Client: The target is a Trm112 family protein from Pseudomonas: MKCLICEHEAKALESGGPGLALRCRECGSYQVDERLLARLRLSGEILDEQQARTRLHFRRAGHQGLPLLDAADADLLQPRPLIHDWIRDISSC

The starting antibody Fv is: VH: EVQLVESGGGLVQPGRSLRLSCTASGFDFSSSAMDWVRQAPGKGLEWVAEILTKRVNYHTEYAESVKGRFTISRDDSKSIVYLQMNSLRTEDTALYYCTRDPWNVKNGEEVFDNPVWGKGTTVTVSS VL: DIQMTQSPSSVSASVGDRVTITCRASQSVDVYLNWYQQKPGKAPKLLIYKASTLQSGVPSRFSGSGSGTDFTLTISSLQPEDFASYFCQQEGTKYKTFGGGTKVEME

In silico complex, binder last:
Amino acid sequence: MKCLICEHEAKALESGGPGLALRCRECGSYQVDERLLARLRLSGEILDEQQARTRLHFRRAGHQGLPLLDAADADLLQPRPLIHDWIRDISSC
Amino acid sequence: EVQLVESGGGLVQPGRSLRLSCTASGFDFSSSAMDWVRQAPGKGLEWVAEILTKRVNYHTEYAESVKGRFTISRDDSKSIVYLQMNSLRTEDTALYYCTRDPWNVKNGEEVFDNPVWGKGTTVTVSS
Amino acid sequence: DIQMTQSPSSVSASVGDRVTITCRASQSVDVYLNWYQQKPGKAPKLLIYKASTLQSGVPSRFSGSGSGTDFTLTISSLQPEDFASYFCQQEGTKYKTFGGGTKVEME
Repeated sequence: MKCLICEHEAKALESGGPGLALRCRECGSYQVDERLLARLRLSGEILDEQQARTRLHFRRAGHQGLPLLDAADADLLQPRPLIHDWIRDISSC
Repeated sequence: EVQLVESGGGLVQPGRSLRLSCTASGFDFSSSAMDWVRQAPGKGLEWVAEILTKRVNYHTEYAESVKGRFTISRDDSKSIVYLQMNSLRTEDTALYYCTRDPWNVKNGEEVFDNPVWGKGTTVTVSS
Repeated sequence: DIQMTQSPSSVSASVGDRVTITCRASQSVDVYLNWYQQKPGKAPKLLIYKASTLQSGVPSRFSGSGSGTDFTLTISSLQPEDFASYFCQQEGTKYKTFGGGTKVEME
């Protein structure tokens, strides 16, 4: 399964709740609630990698078990970069 | 009591197929992730495959050595996990264990339950 | 796949000896490393999980340490029932890779 933050390989964790729990080597272990997860899946938006990692880091320092990203964290969402912009940049070199 | 009983092992020729079954009892099977682990004669342990629960859409993972040839599945109504083994090779010869994954996340915390192992079922792939 | 290198492959020891077994991961697995004991003809038995946490019912002479890539299992004073094979297993990645094993046998 891909990490919802950095898109590298991650381990899906079995959990008792309706969200998703992931173990990522780069981003650490974290949870995403059902509402934020549904938005990520429906919109095709992505999480800002550096801001998400920073927020999770601070939440871990606050003694939260597996830190949770929820609907209040929707400020982390951004549009996915389009592949044609990448191809166009290469072509103009 | 918590129990896993594997079955379906046997002697098969290379290139053939075999389906293993693992019957679970004594715990909430439908809430538990399940794995297959194998051990070749006189060798170490090798993880083979994992299947999660319905809540995570029965997500599966495979060791690279078996990916594309083996399929893990489960029937929660019967408390059975399966391993479909296609295109069998001599290096697939092993004792196959069914296991209950001990990791879970409850109330935002990682919880470790006791792992459960079956006695295994023997698969021999030989000409 | 992540590779788990376990050493030594075997050790000859006497009752009362300190035995140290190491496991090295090809990439970081954080603290998600387990140690198992296996006796001939038996399924593996969990000793330690999350690198250093002793499983219920396991004697305190067993201890684990490490994080990231380097992990150690220590038996502080070997007992007759401890002659067995030992395996590390990582669960930090989607692959639940085992080490090659260490056979602890009577000298």

Consultant: All structures and effects on binding here are computed, not measured.

Client: Numbering each chain sequentially, the first variant changes heavy-chain H:Leu52 to Tyr and light-chain L:Gly92 to Ala. The leucine rests on target Ala12, and the glycine grazes target Arg23. What happens?

Consultant: The pair is predicted to be neutral, so the starting design remains the template. H:Tyr52 adds a hydrogen bond to the Ala12 backbone and salt bridges form to target Lys11, but lost backbone bonds to target Glu14 and Gly16 may offset them.

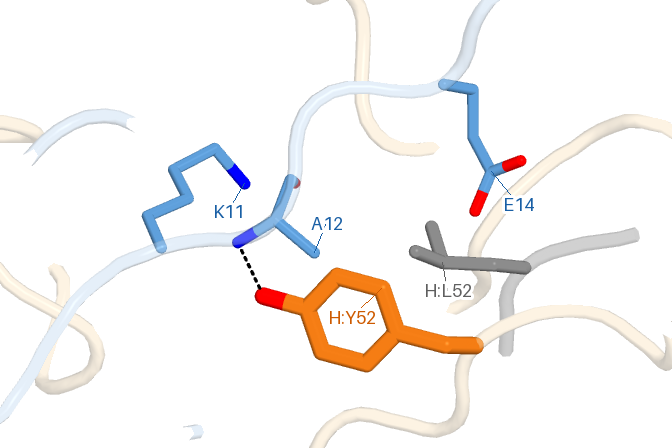
H:Leu52 to Tyr, old side chain gray and new orange, with target Lys11, Ala12 and Glu14 in blue. Only one of the repeated predictions is pictured each time, with dashes for its possible hydrogen bonds; a bond that most other predictions lack is treated as absent in the text.

Client: What about H:Arg55 to Ser with L:Glu91 to Ile? The arginine hydrogen-bonds to target Ser15, Gly17 and Gly19, and the glutamate pairs with target Lys11.

Consultant: This is expected to be a weaker binder. No reliable pose emerges; losing those polar contacts may matter, but neither edit can be singled out.

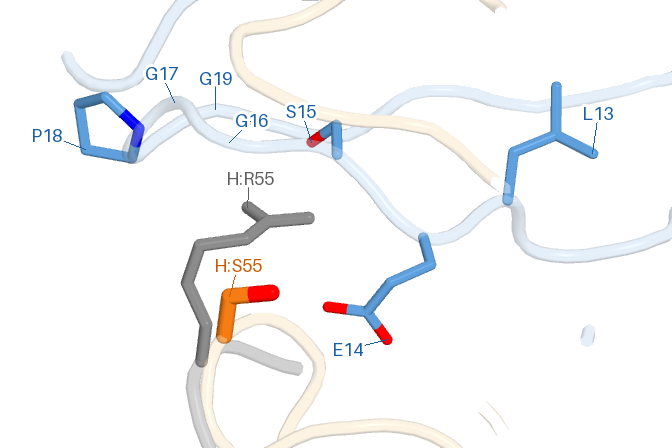
H:Arg55 to Ser, overlaid on the template's pose beside target Leu13 through Gly19.

Client: And H:Asn104 to Lys, H:Val105 to Arg and L:Gly92 to Trp? The asparagine touches target Glu14, the valine lies against target Leu13, Ser15 and Leu66, and the glycine skims target Arg23.

Consultant: That is a predicted loss, with no dependable placement. The larger side chains may crowd a closely fitted surface.

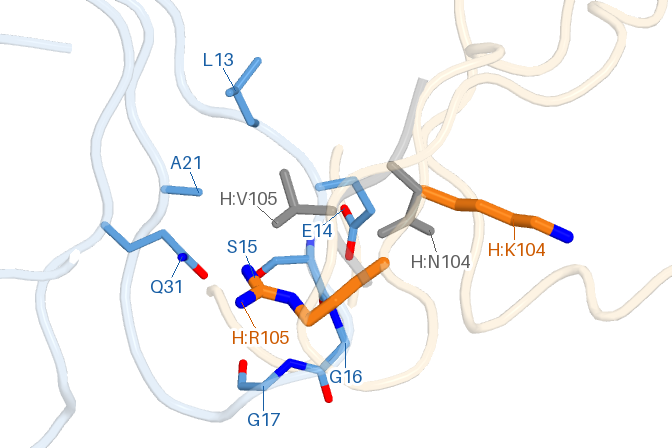
H:Val105 to Arg and H:Asn104 to Lys, overlaid near target Leu13, Glu14 and Ser15.

Client: Take H:Gly108 to Glu, H:Glu110 to Asp and L:Tyr32 to Trp. The glycine bonds backbone to backbone with target Leu66, while the other two contact target Arg23.

Consultant: Together they are expected to hurt. The pose is uncertain, though a shorter acid might struggle to keep the salt bridge to Arg23.

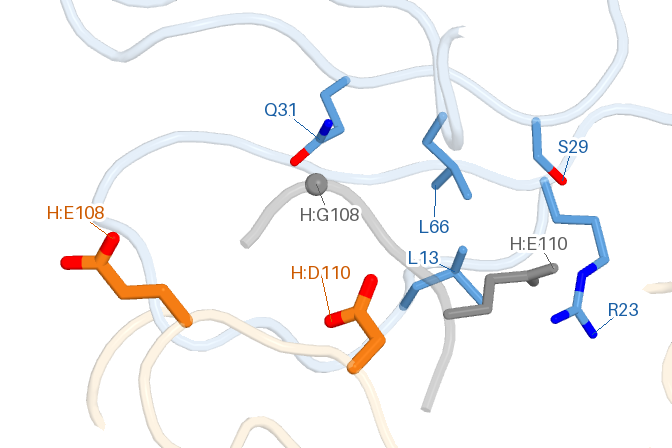
H:Glu110 to Asp and H:Gly108 to Glu, overlaid near target Arg23 and Leu66.

Client: How do L:Glu91 to Asp and L:Lys94 to Ser fare? The originals form salt bridges with target Lys11 and Glu9, respectively.

Consultant: This variant is predicted to bind better and becomes the template. L:Ser94 hydrogen-bonds to Glu9 through backbone and side chain, L:Asp91 keeps a backbone bond to target Arg23, and H:Asp101 now pairs with Lys11. Shorter side chains may let CDR-L3 settle more comfortably.

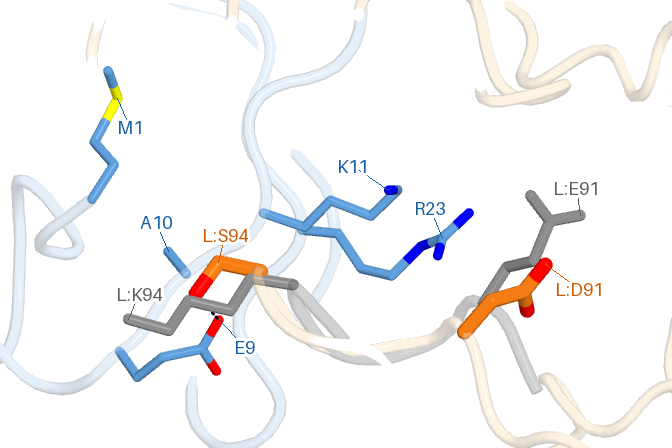
L:Lys94 to Ser and L:Glu91 to Asp, with target Glu9, Lys11 and Arg23.

Client: What of H:Arg55 to Phe alone? Here the arginine bonds to the backbone of target Gly17 and Gly19.

Consultant: It is expected to help, and is carried forward. The ring lies against target Gly16 and Gly17, whose lack of side chains plausibly leaves room for a flat partner.

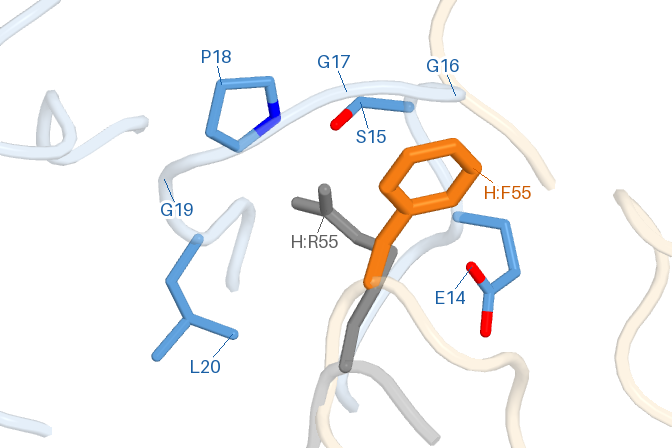
H:Arg55 to Phe beside target Gly16, Gly17 and Gly19.

Client: And L:Thr93 to Asn, where the threonine touches target Glu9?

Consultant: The edit is predicted to be deleterious. Asparagine touches Glu9 too, so the contacts do not explain it.

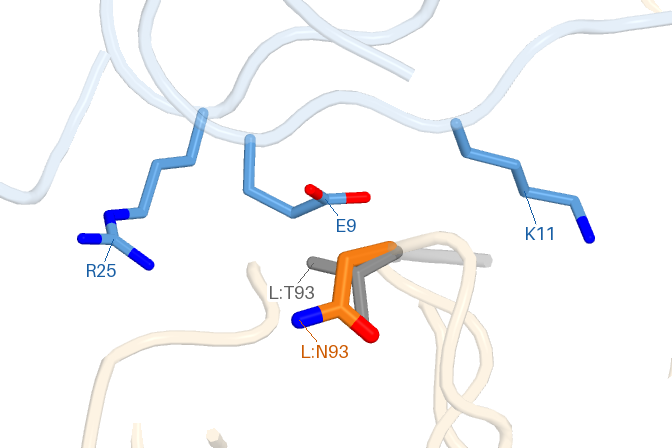
L:Thr93 to Asn, with target Glu9, Lys11 and Arg25.

Client: Consider H:Ala33 to Ile, H:Val56 to Ile and L:Tyr32 to Arg. The first two brush target Glu14, and the tyrosine leans on target Arg23.

Consultant: The predicted loss is large, and the complex has no trustworthy pose. Added bulk near Glu14 or repulsion from Arg23 could contribute.

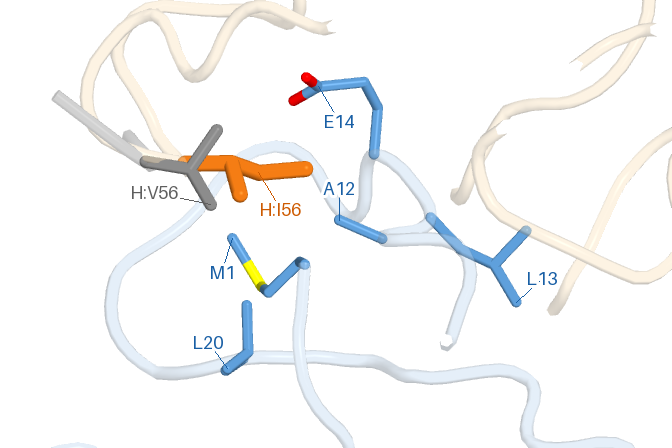
H:Val56 to Ile, overlaid near target Glu14 and Leu20.

Client: What about H:Leu52 to Asn, H:Thr53 to Ser and H:Asn57 to Gln? The threonine hydrogen-bonds to target Glu14, which the leucine only grazes, and the asparagine scarcely reaches target Arg41.

Consultant: This is expected to be a much stronger binder, and it becomes the template. H:Asn52 joins H:Ser53 in bonding to Glu14, while H:Gln57 bonds to Arg41. Turning glancing contacts into hydrogen bonds probably helps, though no single edit can take the credit.

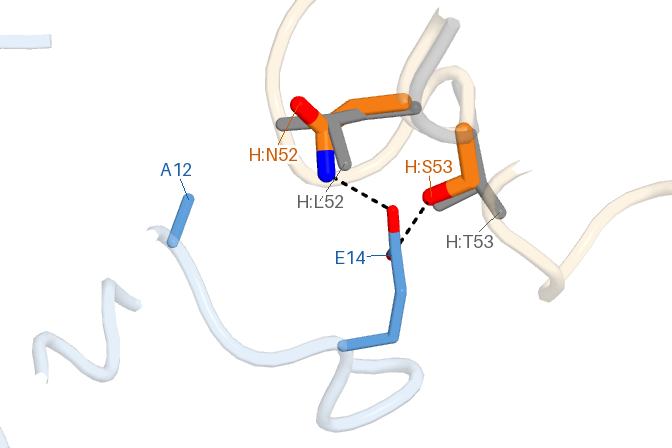
H:Thr53 to Ser and H:Leu52 to Asn, with target Ala12 and Glu14.

Client: And H:Phe55 to Leu with L:Asp91 to Gly? The ring covers target Gly16 and Gly17, and the aspartate's backbone bonds to target Arg23.

Consultant: The variant is predicted to bind worse. The Arg23 bond survives, but leucine reaches only Gly16. Reduced coverage or a floppier CDR-L3 may be responsible.

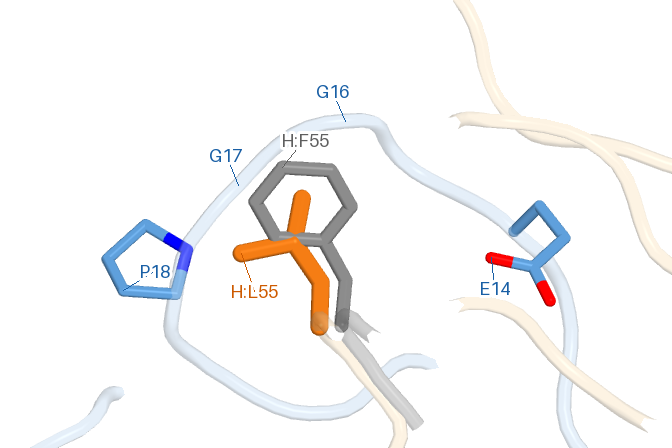
H:Phe55 to Leu beside target Gly16 and Gly17.

Client: Suppose H:Phe55 to Leu comes with L:Tyr32 to Thr and L:Ser94 to Asp. The originals meet the target's glycine loop, Arg23 and Glu9, respectively.

Consultant: That combination is expected to hurt. Leucine again misses target Gly17, threonine retains Arg23, and L:Asp94 trades Glu9 for backbone bonds to target Met1, Ala10 and Ala12. Like charges may drive it from Glu9.

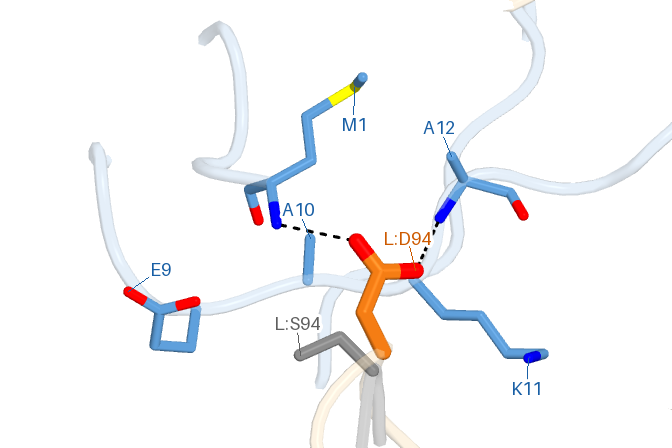
L:Ser94 to Asp, with target Met1 and Glu9 through Ala12.

Client: How about H:His59 to Leu and H:Glu110 to Gln? The histidine touches target Met1; the glutamate pairs with target Arg23 and rests on target Leu13 and Leu66.

Consultant: A much weaker binder is expected. The antibody docks differently, with H:Leu59 on target Leu13 and H:Gln110 on target Gly28. The lost salt bridge may help anchor the template's orientation.

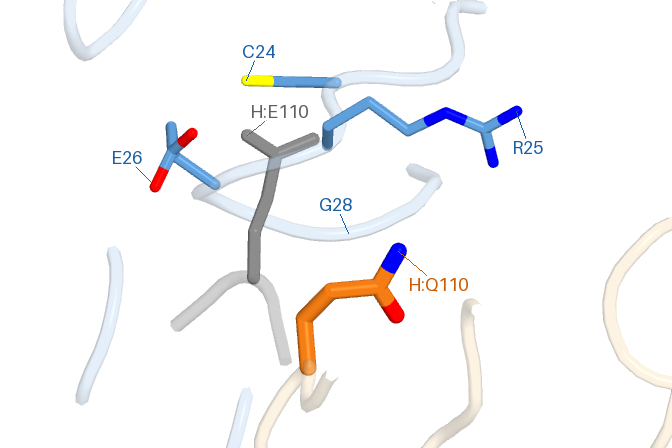
H:Glu110 to Gln near target Arg25 and Gly28, with the template overlaid on the variant's pose.

Client: Take H:Phe55 to Tyr, H:Trp103 to Ser and L:Tyr95 to Lys. On the target, these rings touch the glycine loop, Lys11 and Arg23, and Glu9, respectively.

Consultant: Little change is predicted, so the template stays. H:Tyr55 covers both glycines and H:Ser103 bonds to Arg23. L:Lys95 and L:Ser94 release Glu9, perhaps balanced by a new salt bridge from L:Asp91 to Lys11.

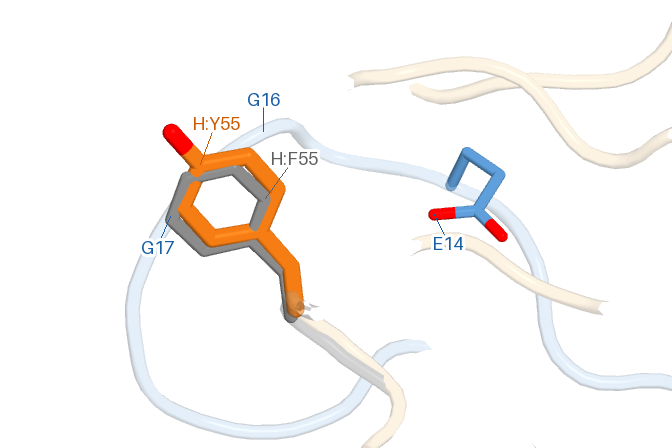
H:Phe55 to Tyr beside target Glu14, Gly16 and Gly17.

Client: What does H:Ser53 to Val do? Both the serine's backbone and its hydroxyl bond to target Glu14.

Consultant: It is predicted to be strongly deleterious. Valine makes no lasting target contact, and H:Asn52 loses its Glu14 bond too. Since similarly sized threonine can bond here, the missing hydroxyl is the likely cause.

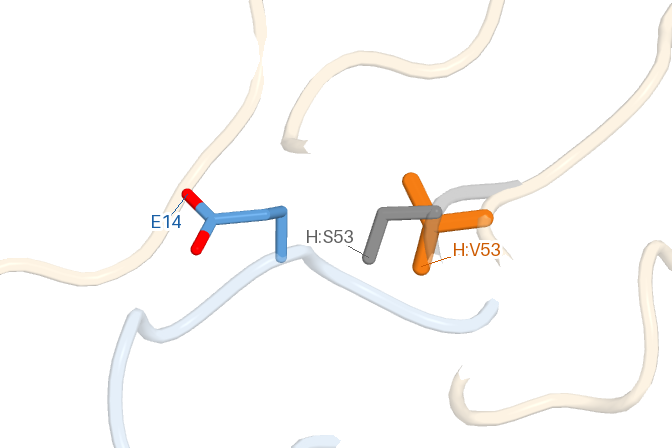
H:Ser53 to Val beside target Glu14.

Client: And H:Ser53 to His with L:Asp91 to Tyr, replacing partners of target Glu14 and Arg23?

Consultant: That variant is predicted to bind far worse, without a convincing pose. Rings may be too bulky at either site.

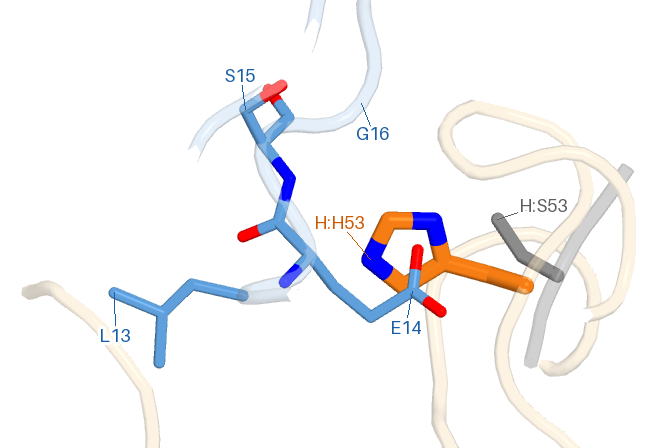
H:Ser53 to His, overlaid near target Leu13 through Gly16.

Client: What about H:Phe55 to Ser, at the ring lying on target Gly16 and Gly17?

Consultant: Predicted binding is about the same, and the template is kept. Serine merely brushes the loop, and H:Gln57 loses target Arg41. New contacts from H:Glu50 to target Lys11 and H:Glu110 to target Ser29 may compensate.

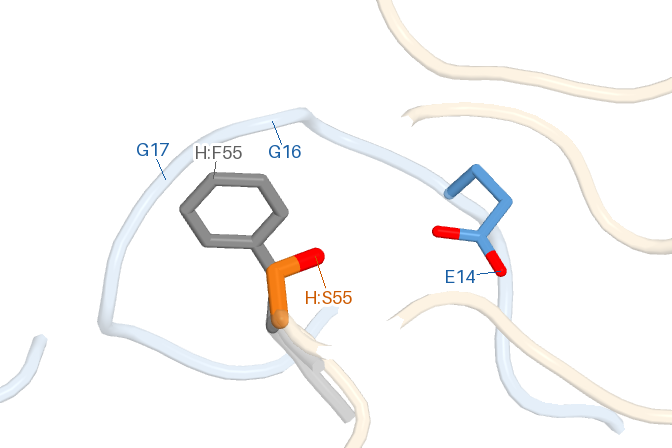
H:Phe55 to Ser beside target Glu14, Gly16 and Gly17.

Client: Which design comes out best?

Consultant: The current template, predicted to bind far better than the start. It carries H:Asn52, H:Ser53, H:Phe55, H:Gln57, L:Asp91 and L:Ser94: VH: EVQLVESGGGLVQPGRSLRLSCTASGFDFSSSAMDWVRQAPGKGLEWVAEINSKFVQYHTEYAESVKGRFTISRDDSKSIVYLQMNSLRTEDTALYYCTRDPWNVKNGEEVFDNPVWGKGTTVTVSS VL: DIQMTQSPSSVSASVGDRVTITCRASQSVDVYLNWYQQKPGKAPKLLIYKASTLQSGVPSRFSGSGSGTDFTLTISSLQPEDFASYFCQQDGTSYKTFGGGTKVEME

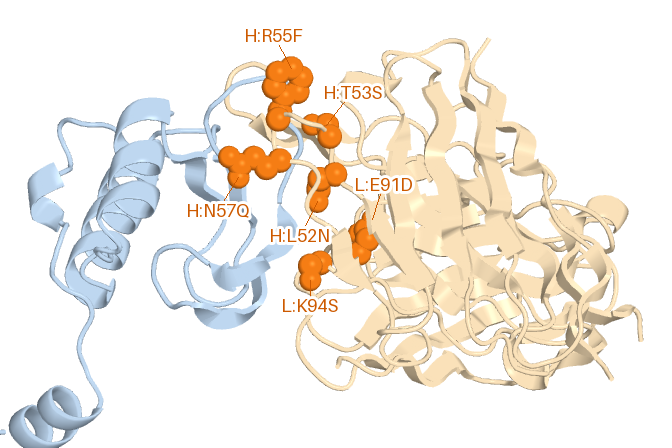
The final complex, target pale blue and binder pale orange, with side chains that differ from the start as orange spheres.

Client: So what does this target want from a binder?

Consultant: The predictions favor small hydrogen-bond donors around target Glu14, especially a hydroxyl at H:53 alongside H:Asn52, with H:Gln57 reaching target Arg41. They favor L:Ser94 and L:Thr93 at target Glu9, and acids at H:101 and H:110 facing target Lys11 and Arg23. H:Val105 and H:Gly108 supply backbone bonds. Against the target's glycine loop, phenylalanine at H:55 is preferred to arginine, although serine does about as well, so a ring is optional.

They argue most directly against valine at H:53 and asparagine at L:93. Combined edits also suggest avoiding bulk at L:91 or H:105, an uncharged H:110, and like charges facing target Glu9 or Arg23.